Reading an antibody interface on a bacterial toxin

Our starting design is an antibody Fv modelled against a bacterial toxin, where it sits across a patch of helices and loops. Nothing here has been measured: both the structures and the effects on binding are computed.

Target: MNTLPDTHVREASGCPSPVTIWQTLLTRLLDQHYGLTLNDTPFADERVIEQHIEAGISLCDAVNFLVEKYALVRTDQPGFSACTRSPLINSIDILRARRVTGLMTRDNYRTVNNITLGKHPEAK

Starting design: VH: QVQLVQSGAEVKKPGASVKVSCKAFGYTFTRSSMHWVRQAPGQGLEWVGWIFLYDGKTRYAQKFQGRVTMTRDTSISTAYMELSRLRSDDTAVYYCARLVLTLKGPAEYYWGQGTMVTVSS VL: DIQMTQSPSSVSASVGDRVTIACQASQSVVDELNWYQQRPGKAPQLLIYKASNLQSGVPSRFSGSGSGTDFTLTINSLQPEDFATYYCQQDLIPPFTFGGGTKLEIK

Modelled complex:
């Protein structure tokens, strides 16, 4: 039963494509920390994501470039002025996003780690 | 109302260092980034790097990696660019520039007046 | 790095003419493309951001178009104060590279 039209079936065993990993994590990070969607940013275009991956840019740096370019304010610390706290995300934010989205399993942990750190994806 | 005022012209010998300052007026300094861009005489614009004024994190063009240091002092709303081991081809006008942007608003780019750095024996 | 190529490197035109300046990126920059005007002896000034958005205070005779790798700055009804050098810049992926410039000379 369960024949699926999932584009990830053609990926490495049990791991989504690098672009899909970025889409998943960016979607979570932008929403949680800034109240934005992918469509509010250049990352709505998969080619932009591919270019960042090919350039070896870490996911954390990619988000922080947007934060700085657009002077984004964090929305995930209610009750305090955003001006008194760093607007940037860090590696802990990345790890939490990976956990919530199912990208911290034994099958995908190393591959996702490499992709989010801007290392060239494992060959396929 | 936003204004960036840079330090004065410098003449240096090869091998020396130069530190250019850029003082900001008319806005909250830490809410934006600062770019540094240079222009050799008769040449085009070349991006040197970017400093994130909130926490001082930097990114430099690879050509300058290891020779440039960008810093800021938030208490006096001033950004700095220091370039070491100067060569004659570092002779240029050095500009600071800031981006003031919203996702849906107009972009506001402000440039300093430029600082001429001359490197000659 | 993304290389930005401008053409022509210089152009001569008369007051009232329409001038078009091209900028080509070595990789797609989507619409993250800015245009600057630099008058002799002055710092550059932003004209166009995100390919087609006119910066506040810039005359409406300036317009930008394009996406991906091919971009155009157009000046309609050229004025004497438009004598300057024009630069494109991508700001999608650092380093935020500039084109080589186009010098506009008024006949």
């Amino acid at each position: 039963m369960n024949t699926l039209p999932d584009t990830h079936v053609r990926e490495a065993s049990g791991c989504p494509s690098p672009v899909t990993i970025w889409q998943t994590l960016l979607t979570r990070l932008l929403d949680q920390h800034y109240g934005l969607t992918l469509n509010d940013t250049p990352f709505a275009d998969e080619r932009v994501i591919e270019q960042h991956i090919e350039a070896g840019i870490s996911l954390c740096d990619a988000v922080n470039f947007l934060v700085e370019k657009y002077a984004l304010v964090r929305t995930d610390q209610p009750g305090f002025s955003a001006c008194t706290r760093s607007p940037l995300i860090n590696s802990i934010d990345i790890l939490r996003a990976r956990r919530v989205t199912g990208l911290m399993t034994r099958d995908n942990y190393r591959t996702v780690n490499n992709i989010t750190l801007g290392k060239h994806p494992e060959a396929k | 109302q936003v204004q960036l005022v840079q330090s004065g012209a410098e003449v240096k010998k090869p091998g020396a260092s130069v530190k250019v300052s850029c003082k900001a007026f008319g806005y909250t300094f830490t809410r934006s980034s600062m770019h540094w861009v240079r222009q050799a005489p008769g040449q085009g614009l070349e991006w040197v790097g970017w400093i994130f004024l909130y926490d001082g994190k930097t990114r430099y063009a690879q050509k300058f990696q290891g020779r440039v240091t960008m810093t800021r002092d938030t208490s006096i709303s001033t950004a700095y660019m220091e370039l070491s081991r100067l060569r004659s081809d570092d002779t240029a006008v050095y500009y600071c520039a800031r981006l003031v942007l919203t996702l849906k608003g107009p972009a506001e780019y402000y440039w300093g007046q430029g600082t001429m750095v001359t490197v000659s024996s | 790095d993304i290389q930005m190529t401008q053409s022509p490197s210089s152009v001569s035109a008369s007051v009232g003419d329409r001038v078009t300046i091209a900028c080509q990126a070595s990789q797609s920059v989507v619409d993250e493309l800015n245009w600057y005007q630099q008058r002799p002896g002055k710092a550059p000034q932003l004209l166009i951001y995100k390919a087609s958005n006119l910066q506040s205070g810039v005359p409406s005779r300036f317009s930008g178009s394009g996406s991906g790798t091919d971009f155009t700055l157009t000046i309609n009804s050229l004025q004497p104060e438009d004598f300057a050098t024009y630069y494109c810049q991508q700001d999608l992926i650092p380093p935020f590279t500039f084109g080589g410039g186009t010098k506009l000379e008024i006949k």

Binder residues carry HC for the heavy chain or LC for the light chain, and residues without a prefix belong to the toxin. Numbering runs sequentially along each chain.

Toxin Lys69 forms salt bridges with LC Glu32 and LC Asp91. Nearby, LC Leu92 and LC Ile93 cover Pro42, Val48, Gln51 and His52. HC Trp50 and HC Phe52 lie against Glu68, HC Lys57 pairs with Asp61, and HC Leu101 and HC Leu103 meet Tyr70.

Problem: Does HC Leu101Lys, in CDR-H3, confer improved recognition of the toxin?

Solution: Yes, predicted recognition improves, and this mutant becomes the current lead. Like the leucine, the lysine rests against Lys69 and Tyr70, but its backbone now hydrogen bonds to that of Lys69. HC Val100 also reaches Ala71, while LC Asp91 loses its salt bridge. The benefit probably lies in how the loop settles, since positive charge is an unlikely attraction beside Lys69.

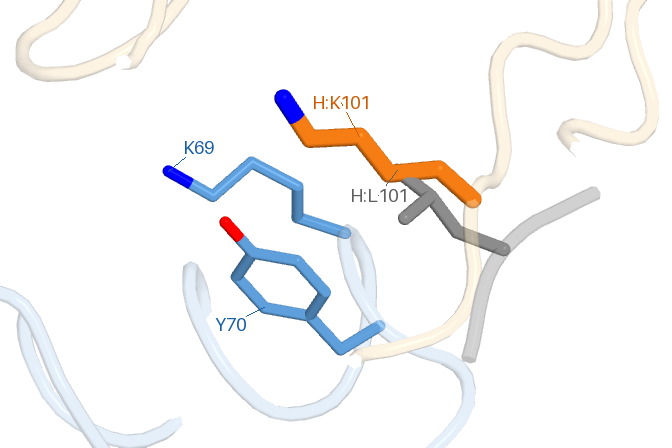
HC Leu101Lys beside Lys69 and Tyr70, with the old side chain gray, the new one orange and toxin residues blue. These views use one predicted model apiece and draw its polar contacts as dashes; only those that persist from model to model count as bonds in the text.

Problem: Would HC Leu103Phe strengthen the binder's grip?

Solution: No, predicted binding stays roughly where it was, and we keep leucine. The ring meets the same Leu36, Tyr70 and Leu72, suggesting that this hydrophobic patch accepts extra bulk without rewarding it.

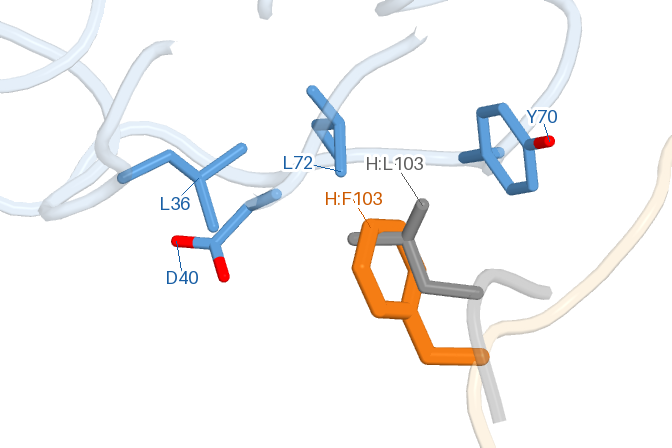
HC Leu103Phe with toxin Leu36, Asp40, Tyr70 and Leu72.

Problem: True or false: the HC Lys101Ile mutant binds less tightly than the current lead.

Solution: False; computed binding is roughly equal, and lysine stays. Isoleucine gives up the packing against Lys69 and Tyr70 but keeps the backbone hydrogen bond, and the LC Asp91 salt bridge returns. That such different side chains tie suggests their shared backbone bond is what matters.

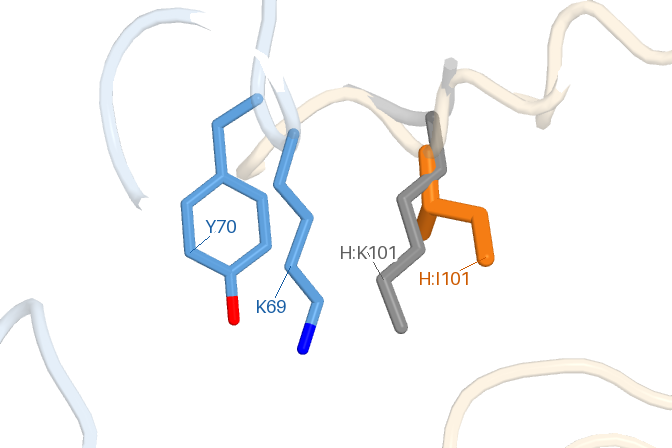
HC Lys101Ile beside toxin Lys69 and Tyr70.

Problem: Does HC Tyr54Phe, in CDR-H2, improve recognition?

Solution: No; modelled recognition is essentially unaffected, and the lead stands. Tyrosine lies along Arg85 and Ser86, while phenylalanine also touches Thr84 and Pro87. The hydroxyl appears dispensable, and wider coverage of this toxin loop earns nothing.

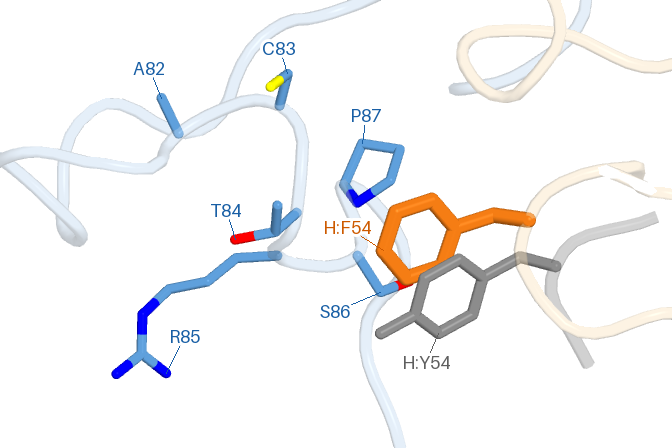
HC Tyr54Phe along the toxin stretch from Ala82 to Pro87.

Problem: Would LC Val30Leu, in CDR-L1, tighten the hold on the toxin?

Solution: No, it is predicted to weaken the grip, so valine remains. Valine only grazes Asp45 and Val48, whereas leucine presses on both and on Pro42. However, LC Glu32 loses its packing on Pro42 and LC Asp91 its packing on Lys69, so the larger side chain may be crowding its neighbours.

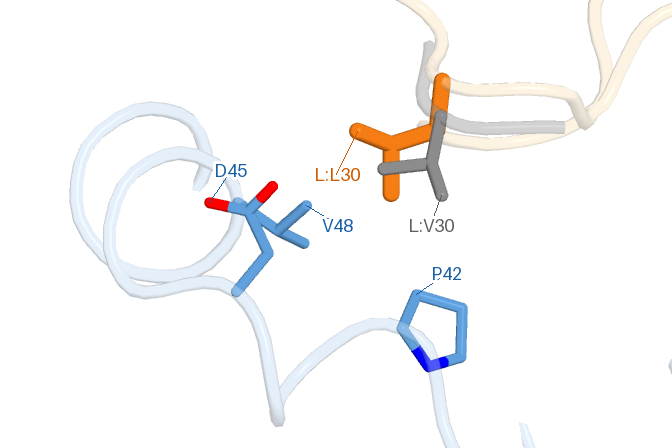
LC Val30Leu with toxin Pro42, Asp45 and Val48.

Problem: True or false: HC Tyr54Asn loosens binding relative to the current lead.

Solution: False; predicted binding is about equal, and the lead is unchanged. Asparagine trades the ring's contact with Arg85 for a hydrogen bond to Ser86, while HC Val100 and LC Asp91 lose packing. A small polar residue seems to serve this loop as well as an aromatic one.

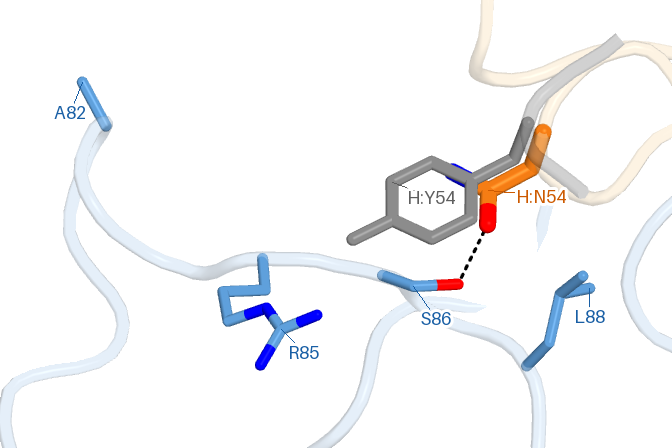
HC Tyr54Asn near toxin Ala82, Arg85, Ser86 and Leu88.

Problem: Does LC Leu92Glu, in CDR-L3, confer better recognition?

Solution: No, predicted recognition becomes far worse, and the mutation is dropped. Leucine sits on Pro42 and Val48; glutamate leaves them and merely brushes Phe65 and Lys69. The heavy chain gains some contacts but loses others, including the HC Lys101 backbone bond and a salt bridge from HC Arg59 to Asp61. A carboxylate is costly to bury on a nonpolar surface, and avoiding that cost may shift the whole interface.

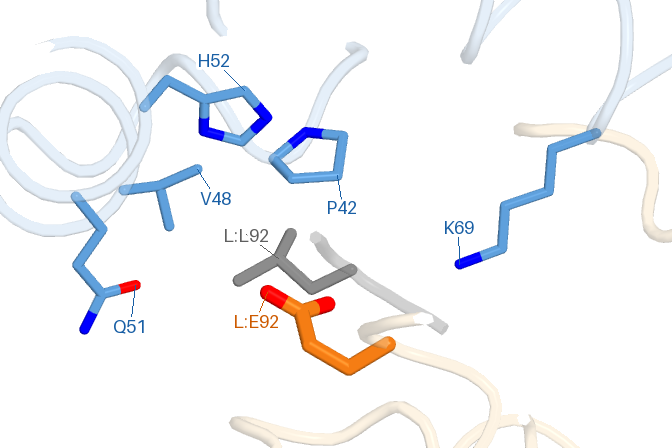
LC Leu92Glu with toxin Pro42, Val48, Gln51, His52 and Lys69.

Problem: Would HC Phe52Asn, in CDR-H2, strengthen the grip?

Solution: No, computed binding hardly moves, so we keep the lead. Phenylalanine leans on Glu68 and Leu88. Asparagine stays against Glu68 and hydrogen bonds to it, but lets go of Leu88, while HC Val100 and LC Asp91 lose packing. The gains and losses plausibly cancel.

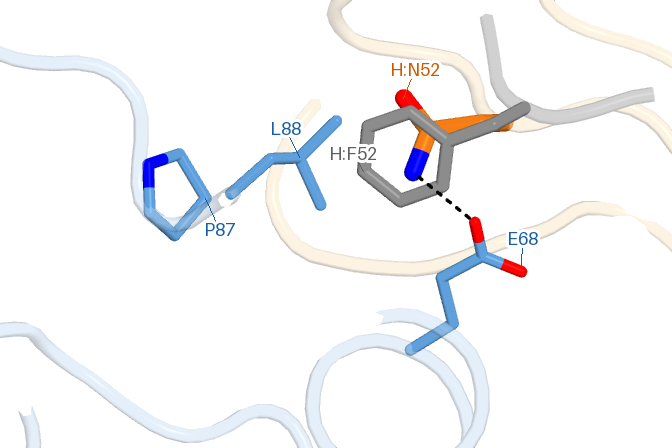
HC Phe52Asn beside toxin Glu68, Pro87 and Leu88.

Problem: True or false: the LC Pro94Ala mutant binds less tightly than the current lead.

Solution: False; the two are expected to bind similarly, and proline is retained. Proline touches Ile57 and Phe65, whereas alanine makes no lasting contact with the toxin. That packing apparently contributes little, a reminder that a visible contact need not be an important one.

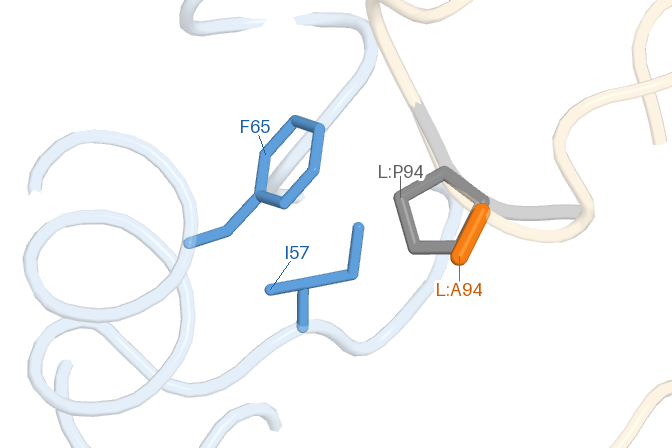
LC Pro94Ala with toxin Ile57 and Phe65.

Problem: Does LC Leu92Phe improve recognition of the toxin?

Solution: No, modelled recognition worsens, and leucine stays. The ring keeps Val48 but loses Pro42, and heavy-chain contacts rearrange, with HC Arg59 switching from Asp61 to Glu68. The penalty is milder than with glutamate, which suggests that this site needs both a nonpolar side chain and a matching shape.

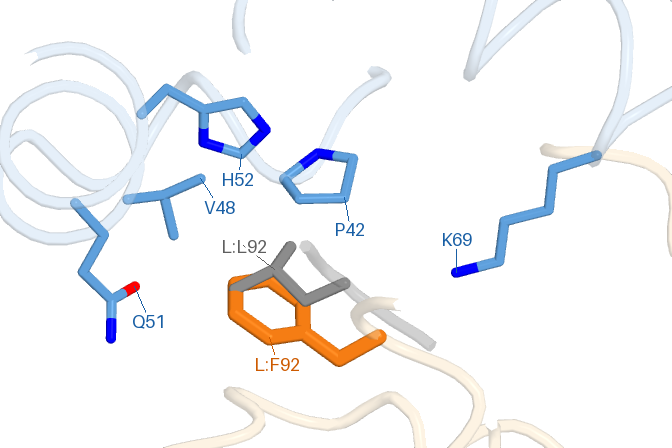
LC Leu92Phe among toxin Pro42, Val48, Gln51, His52 and Lys69.

Problem: Would HC Tyr54Glu give a firmer grip?

Solution: No, predicted binding stays about level, and the mutation is not kept. Glutamate touches Ser86 but loses tyrosine's contact with Arg85, forming no salt bridge despite the opposite charges. Elsewhere HC Arg31 reaches Pro87 and HC Arg59 parts from Asp61. Placing an acid near an arginine does not guarantee a pairing.

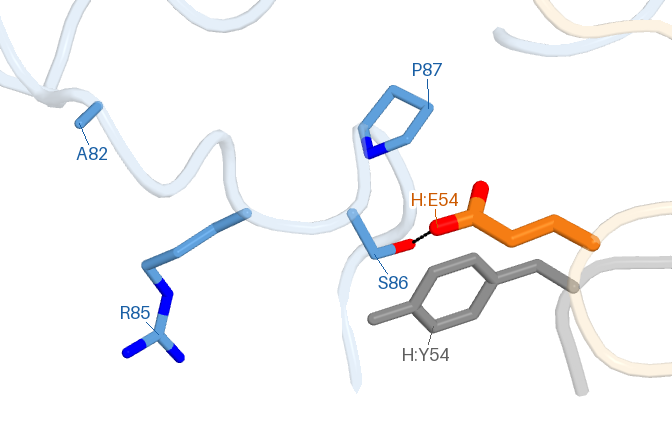
HC Tyr54Glu near toxin Ala82, Arg85, Ser86 and Pro87.

Problem: True or false: LC Asp91Ser, in CDR-L3, weakens binding relative to the current lead.

Solution: True, the mutant is predicted to bind less tightly, so aspartate remains. Serine keeps the backbone hydrogen bond to Lys69 but no longer packs against it. HC Val100 leaves Ala71, and HC Lys101 gains a backbone bond to Tyr70. The same packing losses are tolerated in other mutants, so the missing negative charge near Lys69 is a likelier cause, even though the lead's aspartate forms no direct salt bridge.

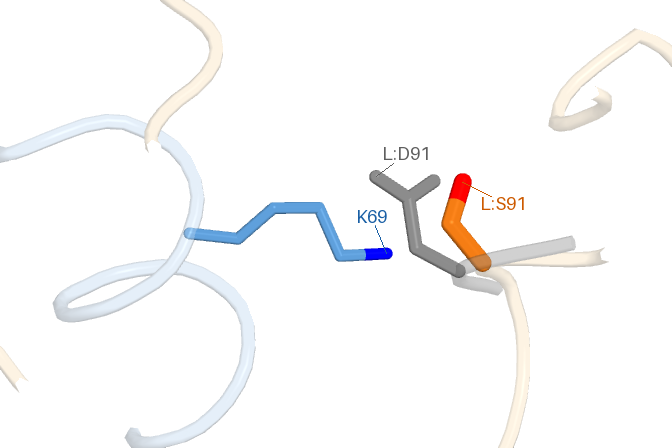
LC Asp91Ser beside toxin Lys69.

Problem: Does LC Ile93Val confer improved recognition?

Solution: No, computed recognition worsens, and we keep isoleucine. Both side chains lie against Gln51 and His52, so the local contacts do not explain the result. HC Arg59, HC Val100 and LC Asp91 all lose contacts, hinting that the shorter residue changes how the binder is seated.

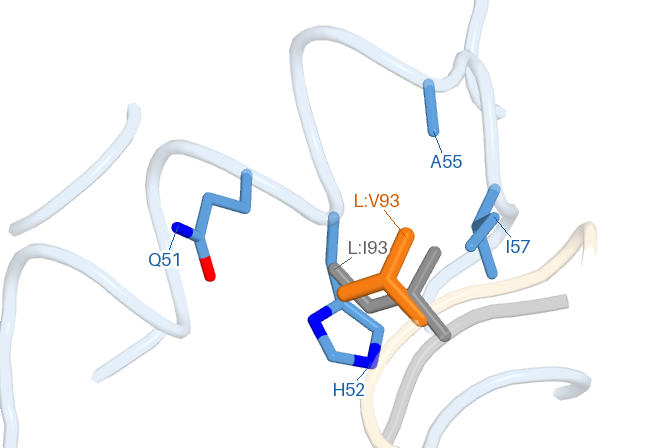
LC Ile93Val with toxin Gln51, His52, Ala55 and Ile57.

Problem: Would HC Phe52Ser strengthen how the binder grips the toxin?

Solution: Yes, it strengthens predicted binding, and this mutant, which retains HC Lys101, becomes the current lead. Serine replaces the ring's packing on Glu68 and Leu88 with a hydrogen bond to Glu68. Asparagine also bonds to Glu68 without any benefit, so the bond alone cannot be the explanation. Perhaps the compact hydroxyl satisfies the carboxylate with better geometry or less crowding.

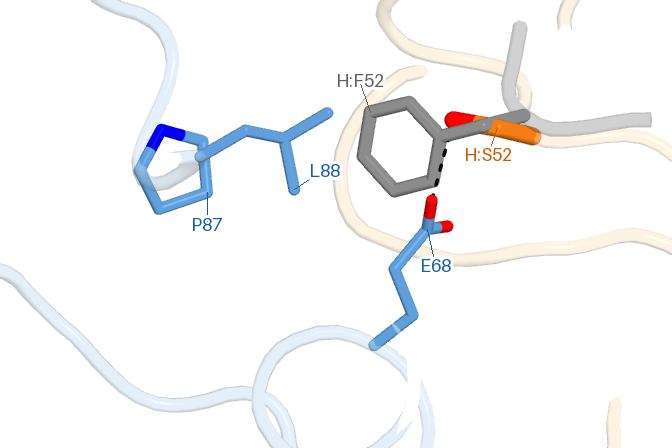
HC Phe52Ser beside toxin Glu68, Pro87 and Leu88.

Problem: True or false: adding HC Tyr54Ile makes this lead bind less tightly.

Solution: False; modelled binding is roughly equal, and tyrosine stays. In this lead tyrosine rests on Ser86, Pro87 and Leu88, and isoleucine exchanges Ser86 for Glu68. Aromatic, polar, acidic and aliphatic replacements all tie with tyrosine, so the position seems to be permissive.

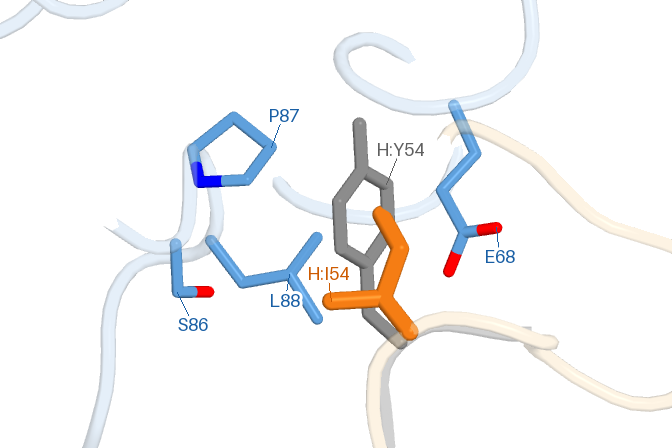
HC Tyr54Ile with toxin Glu68, Ser86, Pro87 and Leu88.

Problem: Does LC Phe96Leu, in CDR-L3, confer better recognition?

Solution: Yes, predicted recognition improves, and the mutation joins the lead. The phenylalanine has no persistent contact with the toxin, yet the smaller leucine reaches Phe65. LC Ile93 also gains Ile57, while HC Arg59 comes off Phe65. Removing the rigid ring may let the loop fit more closely on this hydrophobic surface.

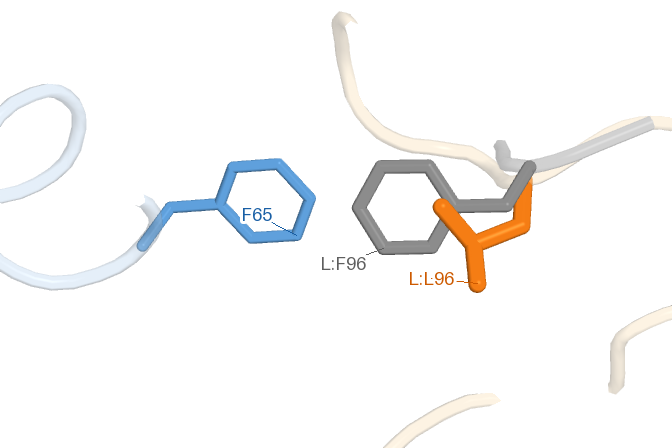
LC Phe96Leu beside toxin Phe65.

The best design overall is HC Leu101Lys + HC Phe52Ser + LC Phe96Leu. It is predicted to bind far better than the start, and its interface is modelled with confidence.

Final design: VH: QVQLVQSGAEVKKPGASVKVSCKAFGYTFTRSSMHWVRQAPGQGLEWVGWISLYDGKTRYAQKFQGRVTMTRDTSISTAYMELSRLRSDDTAVYYCARLVKTLKGPAEYYWGQGTMVTVSS VL: DIQMTQSPSSVSASVGDRVTIACQASQSVVDELNWYQQRPGKAPQLLIYKASNLQSGVPSRFSGSGSGTDFTLTINSLQPEDFATYYCQQDLIPPLTFGGGTKLEIK

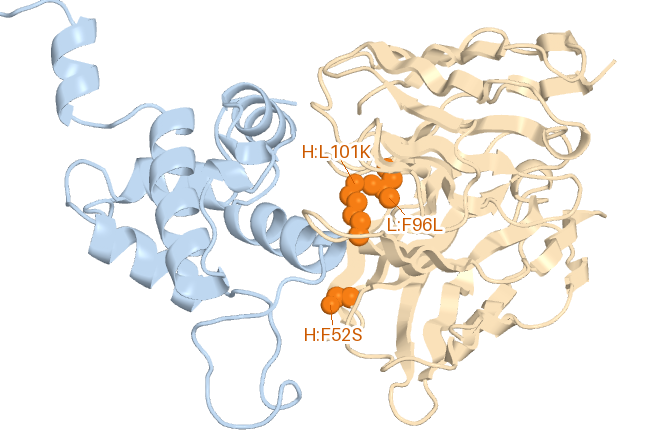
The whole final complex, with the toxin pale blue, the binder pale orange and side chains that differ from the start as orange spheres.

What, then, does this toxin want from a binder? The predictions favor closely fitted aliphatic side chains in CDR-L3: LC Leu92 on Pro42 and Val48, LC Ile93 on Gln51, His52 and Ile57, and LC Leu96 on Phe65. Around Lys69 they favor the acidic LC Asp91, alongside the salt bridge from LC Glu32, and a backbone hydrogen bond from HC position 101, which lysine or isoleucine can supply. Facing Glu68, they favor the small hydroxyl of HC Ser52.

HC positions 54 and 103 and LC position 94 tolerate the replacements tried. The predictions argue most strongly against an acid at LC position 92, and also against an aromatic ring there, extra bulk at LC position 30, a shorter side chain at LC position 93 and loss of the acid at LC position 91.